Student: Which surface does this minibinder cover on its target, an MmcQ-like protein from Rhodanobacteraceae?

Target: MTSKQAHGLTAIQLDALCGKWPGVTRDIKWGADLVFSVGGKMFAVTPSDGSEGGRLSCKVADERFLELTDQPGVIPAPYMARAHWISITEPRRFSTAELEMFILDAYILVRAKLTKKLQAQLGELPTWKAKK

Starting binder: QRINDEGSDEEEAEAVRFYREKLIERDPALAEISDDAIREFLRRNFNSYDEALFFLGRRFDADFPEVVAELRRLNQ

The two are predicted to dock like this:
């Protein structure tokens, strides 16, 4: 079976990546979107059925926002530009590993903004590791 | 679950402004909905202002009749 172009992460792949990270909850919101949160704060969103080409929205570092949104297939998330959220509208432009790193970075960034008490309760940060 | 006082006044004001702008864009008569009604709607329906703004960019148009109906109840 021949592999096609890289595609975005599925809901199953996202859940397998981050669903067991400390403090992560997931929810279907607005009837359509799978939302991952840490400490009640969202860090990544994708259509729950894989529509829109597997569009992935996530928090990014303040200093990376302009460079990322200058790329084809990446825009400021609607209404969320000042919060430095992006929407990756063409996730096939990124490798699976790159998409997974976006999610890990988003989790770390959002978790870092939680109260120090909650951060301490969550323990060590997860690390990204390539999957075979 | 609802937004609590942990959100900043700046985040709330921004969210209220975006909702007001979008409401008026869709129906100018909704300029009569108060900021207090919009604020209460956000606090009742979302866990954070980020979630409220994501809804505005994702589902607001599809759910517009339900949003307006609730806003009108809160505006009374």
């Amino acid at each position: 079976m021949t592999s096609k172009q890289a595609h975005g992460l599925t809901a199953i792949q996202l859940d397998a990546l981050c669903g067991k990270w400390p403090g992560v909850t997931r929810d279907i919101k607005w009837g359509a979107d799978l939302v991952f949160s840490v400490g009640g704060k969202m860090f990544a969103v994708t259509p729950s059925d894989g529509s829109e080409g597997g569009r992935l929205s996530c928090k990014v570092a303040d200093e990376r926002f302009l460079e990322l949104t200058d790329q084809p297939g990446v825009i400021p998330a609607p209404y969320m530009a000042r919060a430095h959220w992006i929407s990756i509208t063409e996730p096939r432009r990124f490798s699976t590993a790159e998409l997974e790193m976006f999610i890990l970075d988003a989790y770390i960034l959002v978790r870092a903004k939680l109260t120090k008490k909650l951060q301490a309760q969550l323990g060590e940060l997860p690390t990204w590791k390539a999957k075979k | 679950q609802r937004i609590n006082d942990e959100g900043s006044d700046e985040e709330e004001a921004e969210a209220v402004r975006f909702y007001r702008e979008k409401l008026i864009e869709r129906d100018p008569a909704l300029a009569e909905i108060s900021d207090d009604a919009i604020r209460e709607f956000l606090r009742r329906n979302f866990n954070s202002y980020d979630e409220a703004l994501f809804f505005l960019g994702r589902r607001f148009d599809a759910d517009f009749p339900e949003v307006v109906a609730e806003l009108r109840r809160l505006n009374q």

Tutor: It covers strands and loops where the target's Trp30, Met42, Val45, Tyr79, Met80 and Trp85 form a hydrophobic patch bordered by charges. The binder's fourth helix makes most contacts, helped by its first. All structures and binding changes here are computed predictions, not measurements.

Student: Rate the first step, E51I+R59I: helps, hurts, or neutral?

Tutor: It hurts predicted binding badly. On helix four, Glu51 forms a salt bridge with target Lys29, and Arg59 hydrogen-bonds to the backbone of target Trp30. Isoleucine's side chain can do neither, perhaps explaining why no reliable complex emerges.

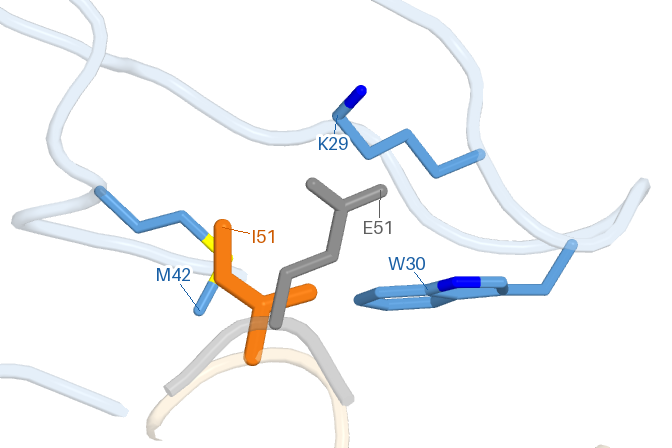
E51I, overlaid on the earlier pose, with the old side chain gray, the new orange, and target Lys29, Trp30 and Met42 blue. Throughout, dashed lines are the polar contacts of just the one model drawn; the text goes by what most predictions agree on, which may be fewer bonds.

Student: What's the verdict on L53Y+F54V+R58I?

Tutor: Unfavourable, with far weaker predicted binding and no dependable placement. The swaps alter Leu53 against target Tyr79 and Met80, shrink Phe54 on the hydrophobic patch, and remove the charge pairing Arg58 with target Asp33 and Glu52. Their effects can't be separated.

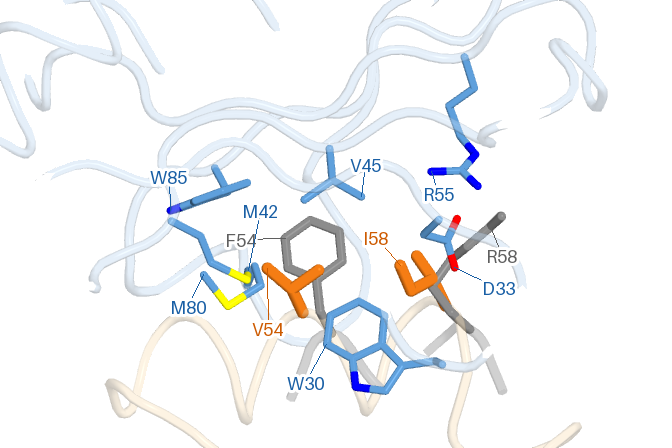
F54V and R58I near target Trp30, Asp33, Met42 and Arg55.

Student: Explain briefly how S48E+D50S+F54V changes binding.

Tutor: It leaves predicted binding about as is, so the reference, our best design so far, stays. Val54 keeps target Trp30 and Met42 but loses Val45, Ser57 and Trp85, while Ser50 retains target Met80. Loop residue Glu48 may compensate, newly touching target Lys41 and hydrogen-bonding to Met42's backbone.

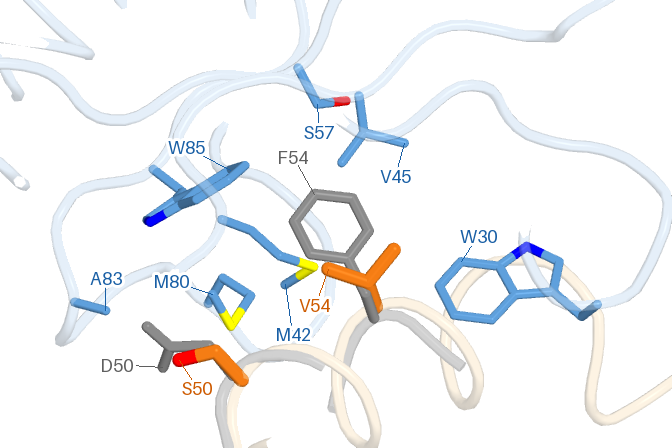
F54V and D50S near target Trp30, Met42, Met80 and Trp85.

Student: If we make D50I+L56W, do we lose affinity?

Tutor: Yes, predicted affinity falls. Ile50 adds target Trp85 to its Met80 contact, and Trp56 rests on target Tyr79 as leucine does. But the binder shifts, possibly to fit the added bulk: Glu51 loses packing against target Lys29 and Trp30, and Phe54 against target Ser57.

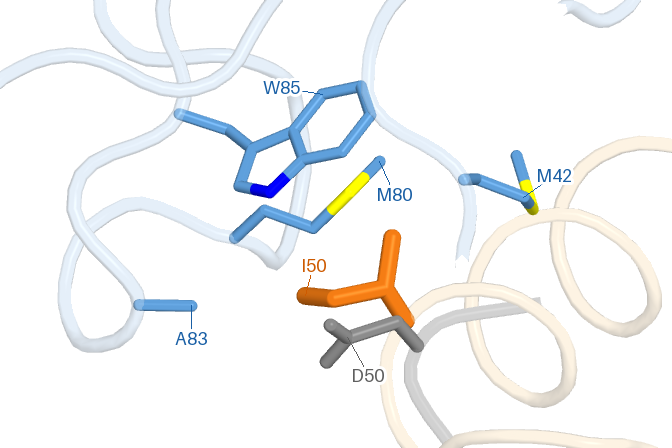
D50I near target Met42, Met80 and Trp85.

Student: Describe how L53E+G57L binds compared with the reference.

Tutor: Far more weakly, in the prediction, and its position is uncertain. Glu53 puts charge where leucine meets target Tyr79 and Met80, and Leu57 adds bulk where glycine grazes target Pro78 and Tyr79. Either could spoil the fit.

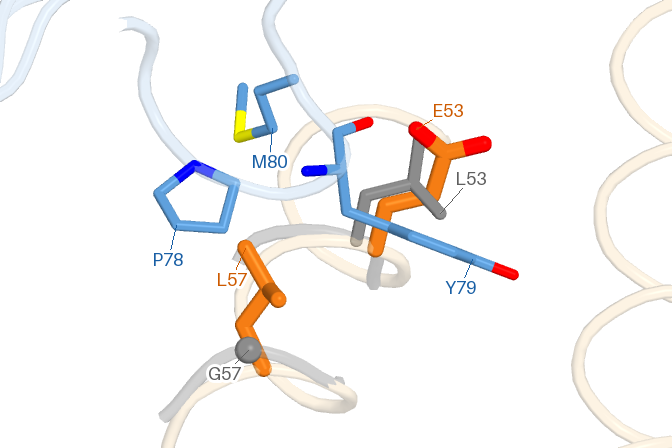
L53E and G57L near target Pro78, Tyr79 and Met80.

Student: How would you rate K22I+G57I+R59I?

Tutor: It hurts greatly, with no convincing complex predicted. Lys22, on helix one, only brushes target Tyr79. Crowding at binder position 57 or losing Arg59's hydrogen bond to target Trp30 may matter more, though neither is isolated.

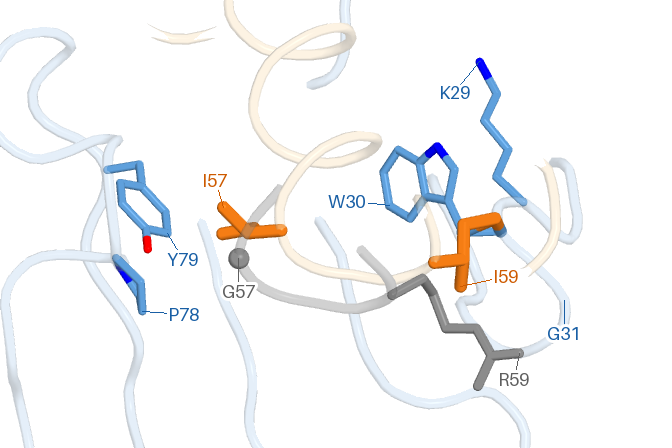
G57I and R59I near target Trp30, Pro78 and Tyr79.

Student: What's the verdict on F54S+L56Y?

Tutor: Unfavourable: modelled binding is much weaker, with no trustworthy pose. Small, polar serine probably can't replace Phe54 on the hydrophobic patch, though exchanging Leu56 for a ring beside target Tyr79 could contribute.

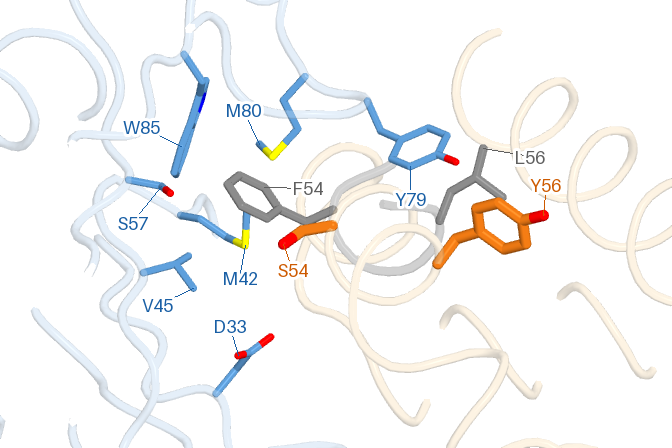
F54S and L56Y near target Met42, Val45, Tyr79 and Trp85.

Student: What does K22M+F46L do to binding?

Tutor: It erodes predicted binding. Before and after, binder position 22 only skims target Tyr79, and loop position 46 skims target Trp30, so the contacts don't explain the loss.

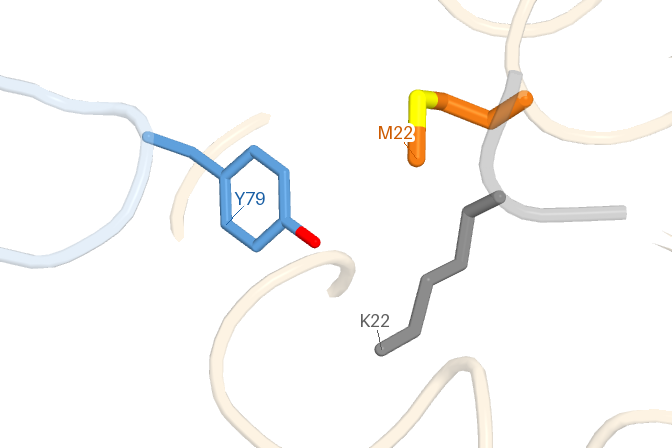
K22M near target Tyr79.

Student: If we make L53W, do we lose affinity?

Tutor: Yes, expected affinity falls. Tryptophan touches target Tyr79 and Met80 just as leucine does, so perhaps leucine's shape simply fits better.

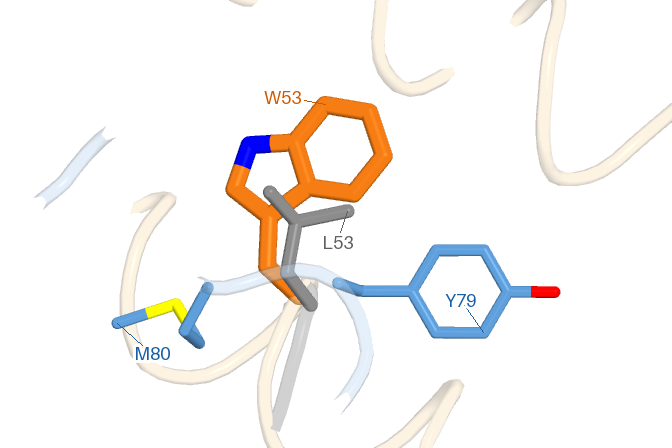
L53W near target Tyr79 and Met80.

Student: How does L42I compare with the reference?

Tutor: It is predicted to bind about equally, and isn't kept. Neither side chain at this helix-three position makes lasting contact with the target.

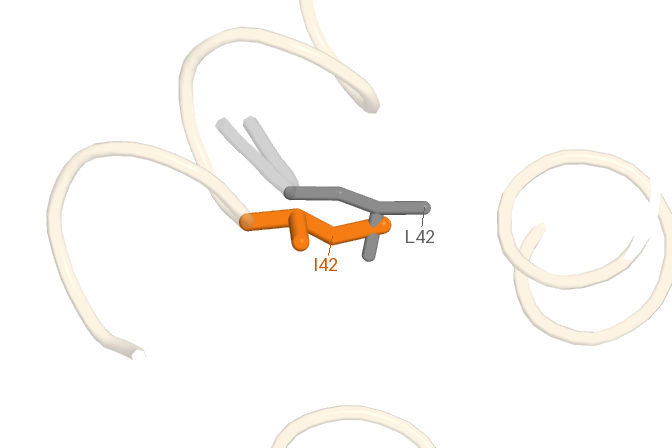
L42I, with no target residue close enough to draw.

Student: Rate E14D+L53I: helps, hurts, or neutral?

Tutor: It hurts computed binding. Asp14, on helix one, keeps the salt bridge to target Arg82, and Ile53 still meets target Tyr79 and Met80. Shorter reach or different branching might matter, but the contacts show no cause.

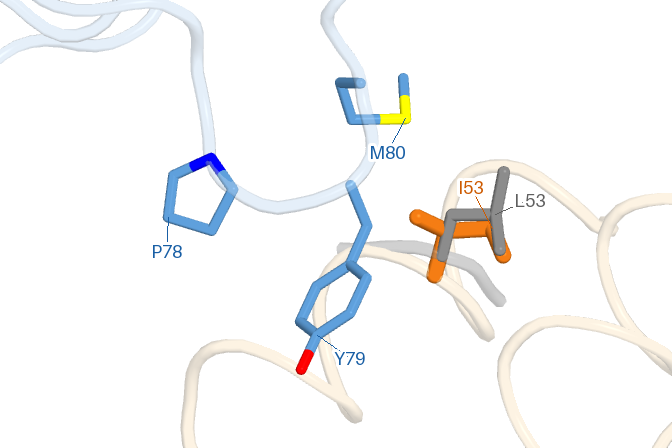
L53I near target Pro78, Tyr79 and Met80.

Student: What's the verdict on K22R+F54M?

Tutor: Favourable: predicted binding improves, and this becomes the reference. Arg22 hydrogen-bonds to target Tyr79, which lysine hardly reaches. Met54 keeps target Trp30, Met42, Val45 and Trp85, trading Ser57 for Met80. Arginine's reach, methionine's flexibility, or both could be responsible.

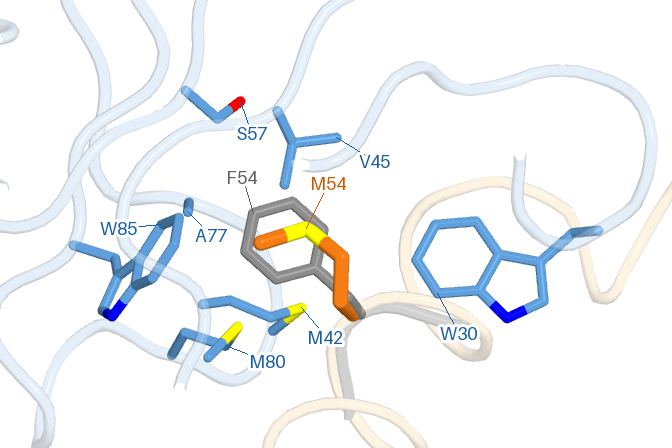
F54M near target Trp30, Met42, Val45, Met80 and Trp85.

Student: Explain briefly how R58W changes binding.

Tutor: It sharply erodes modelled binding. Trp58 lies against target Arg55 and Pro78 but gives up salt bridges to Asp33 and Glu52. That packing apparently can't repay the lost polar contacts, even with binder Arg59 now pairing with target Asp33.

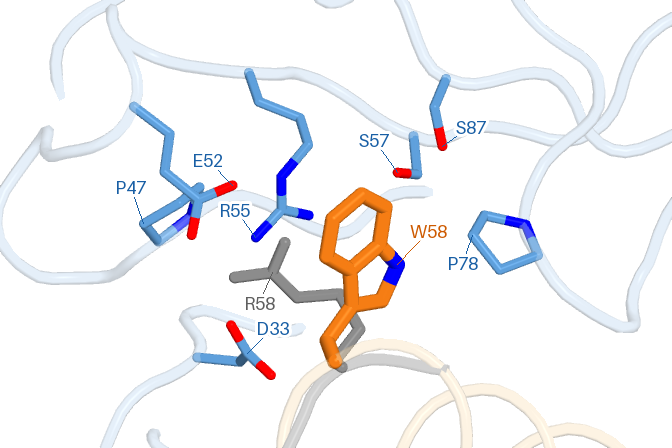
R58W near target Asp33, Glu52, Arg55 and Pro78.

Student: If we make D63L, do we lose affinity?

Tutor: No, we gain predicted affinity, and the swap is carried forward. Asp63, on helix four, has no stable target partner, whereas leucine settles against target Trp30, plausibly burying more of its ring. Binder Arg59 also gains salt bridges to target Asp33 and Glu52.

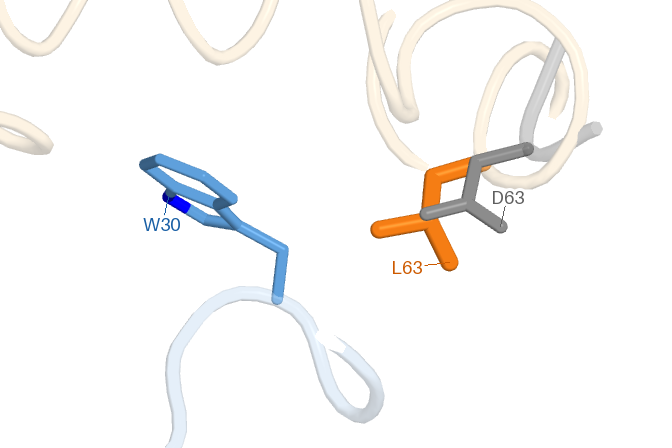
D63L near target Trp30.

Student: Describe how S48L+E51Y+F55V binds compared with the reference.

Tutor: It is expected to bind far more weakly, and can't be placed reliably. Ser48 only grazes target Lys41, so the likelier causes are removing Glu51's charge beside target Lys29 and shrinking Phe55 against target Trp30.

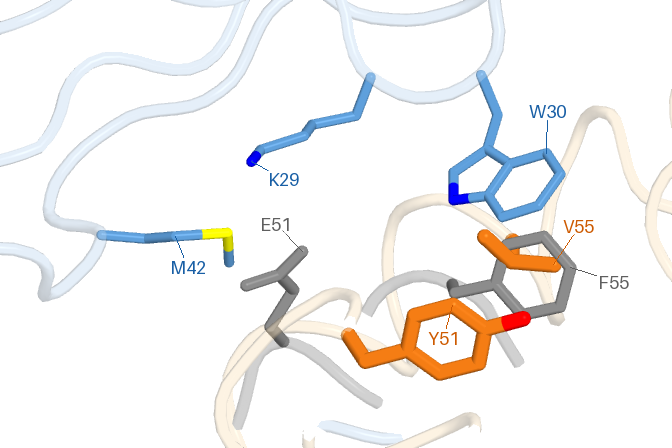
E51Y and F55V near target Lys29, Trp30 and Met42.

Student: How would you rate E51W+M54F?

Tutor: It hurts predicted binding severely. Trp51 touches target Lys29, Val35 and Met42 but lacks the salt bridge, and Phe54 meets only target Val45 and Ser57. Both lose target Trp30, and binder Arg58 loses target Asp33. The starting design accommodates Phe54, so suspicion falls on Trp51, without proof.

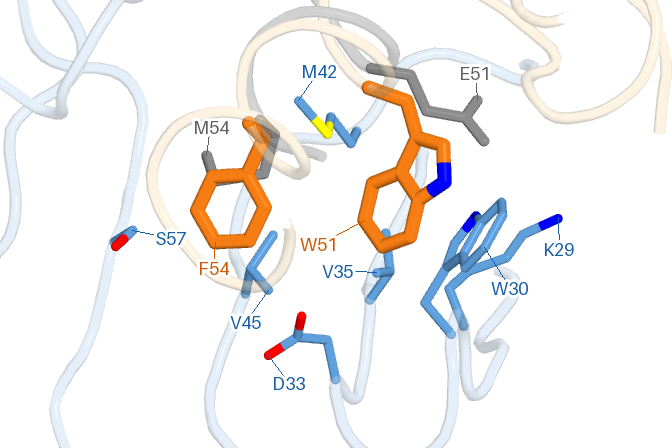
M54F and E51W near target Lys29, Trp30, Val35 and Val45.

Student: What's the verdict on A29S+M54Y+R58Y?

Tutor: Favourable: modelled binding improves, and all three join the reference. Tyr54 stays on the hydrophobic patch and adds hydrogen bonds to target Asp33 and Arg55. Tyr58 gives up its salt bridges and meets target Arg55 and Pro78, like tryptophan, but also hydrogen-bonds to Ser87. Binder Asp50 gains a hydrogen bond to target Trp85, while Ser29, on helix two, has no steady contact. Rings with hydroxyls seem to suit this partly polar surface, though no single swap can be credited.

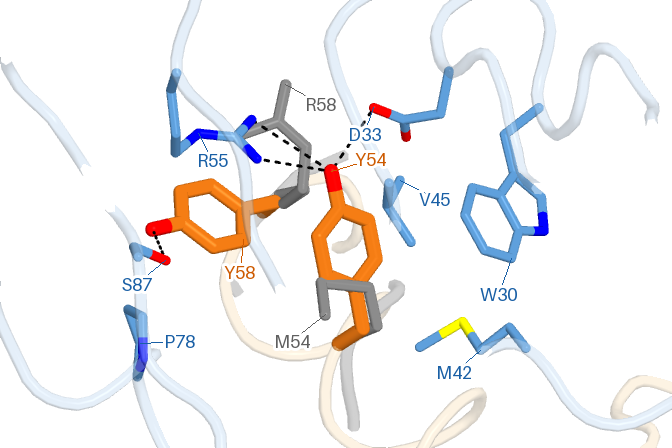
M54Y and R58Y near target Asp33, Arg55, Pro78 and Ser87.

Student: Briefly, how does S48A+R59L change binding?

Tutor: It erodes predicted binding. Ala48 gains packing against target Lys41, but Leu59 keeps only target Trp30, losing Ala32 and the salt bridges to Asp33 and Glu52. Binder Asp50 and Leu53 also lose target Trp85 and Met80, respectively. The missing charge is a plausible cause.

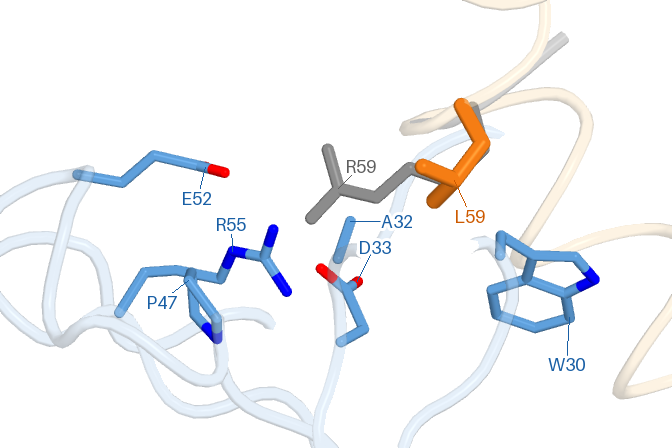
R59L near target Trp30, Ala32, Asp33 and Glu52.

Student: Which design comes out best overall?

Tutor: The one carrying K22R+A29S+F54Y+R58Y+D63L, predicted to bind far better than the start.

Final binder: QRINDEGSDEEEAEAVRFYRERLIERDPSLAEISDDAIREFLRRNFNSYDEALYFLGYRFDALFPEVVAELRRLNQ

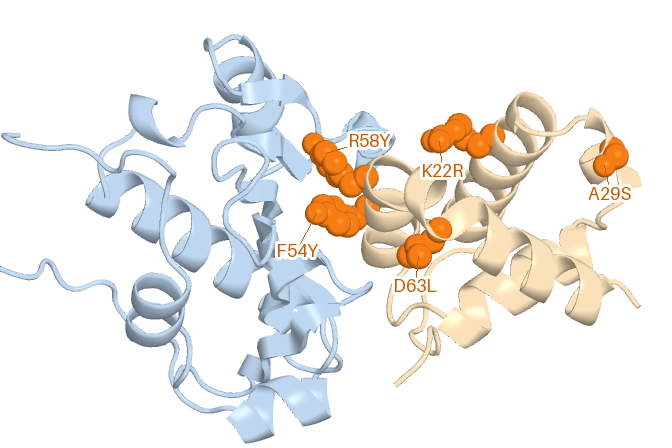
The final complex, with the target pale blue, the binder pale orange, and side chains that differ from the start as orange spheres.

Student: So what does this target want from a binder?

Tutor: The predictions favour a helix that covers the hydrophobic patch and pairs with its polar border. Binder Phe55 and Leu63 lie against target Trp30. Binder Phe18, Leu53 and Leu56 surround target Tyr79, with Arg22 supplying a hydrogen bond. Tyrosines at binder positions 54 and 58, taken together, combine packing with hydrogen bonding. Around the edge, binder Glu51 pairs with target Lys29, binder Glu14 with target Arg82, and binder Arg59 with target Asp33 and Glu52.

The predictions most clearly disfavour tryptophan at binder positions 53 and 58. Less certainly, because those swaps come in combinations, they argue against hydrophobic replacements for Glu51 or Arg59, bulk in place of Gly57, glutamate at 53 and serine at 54.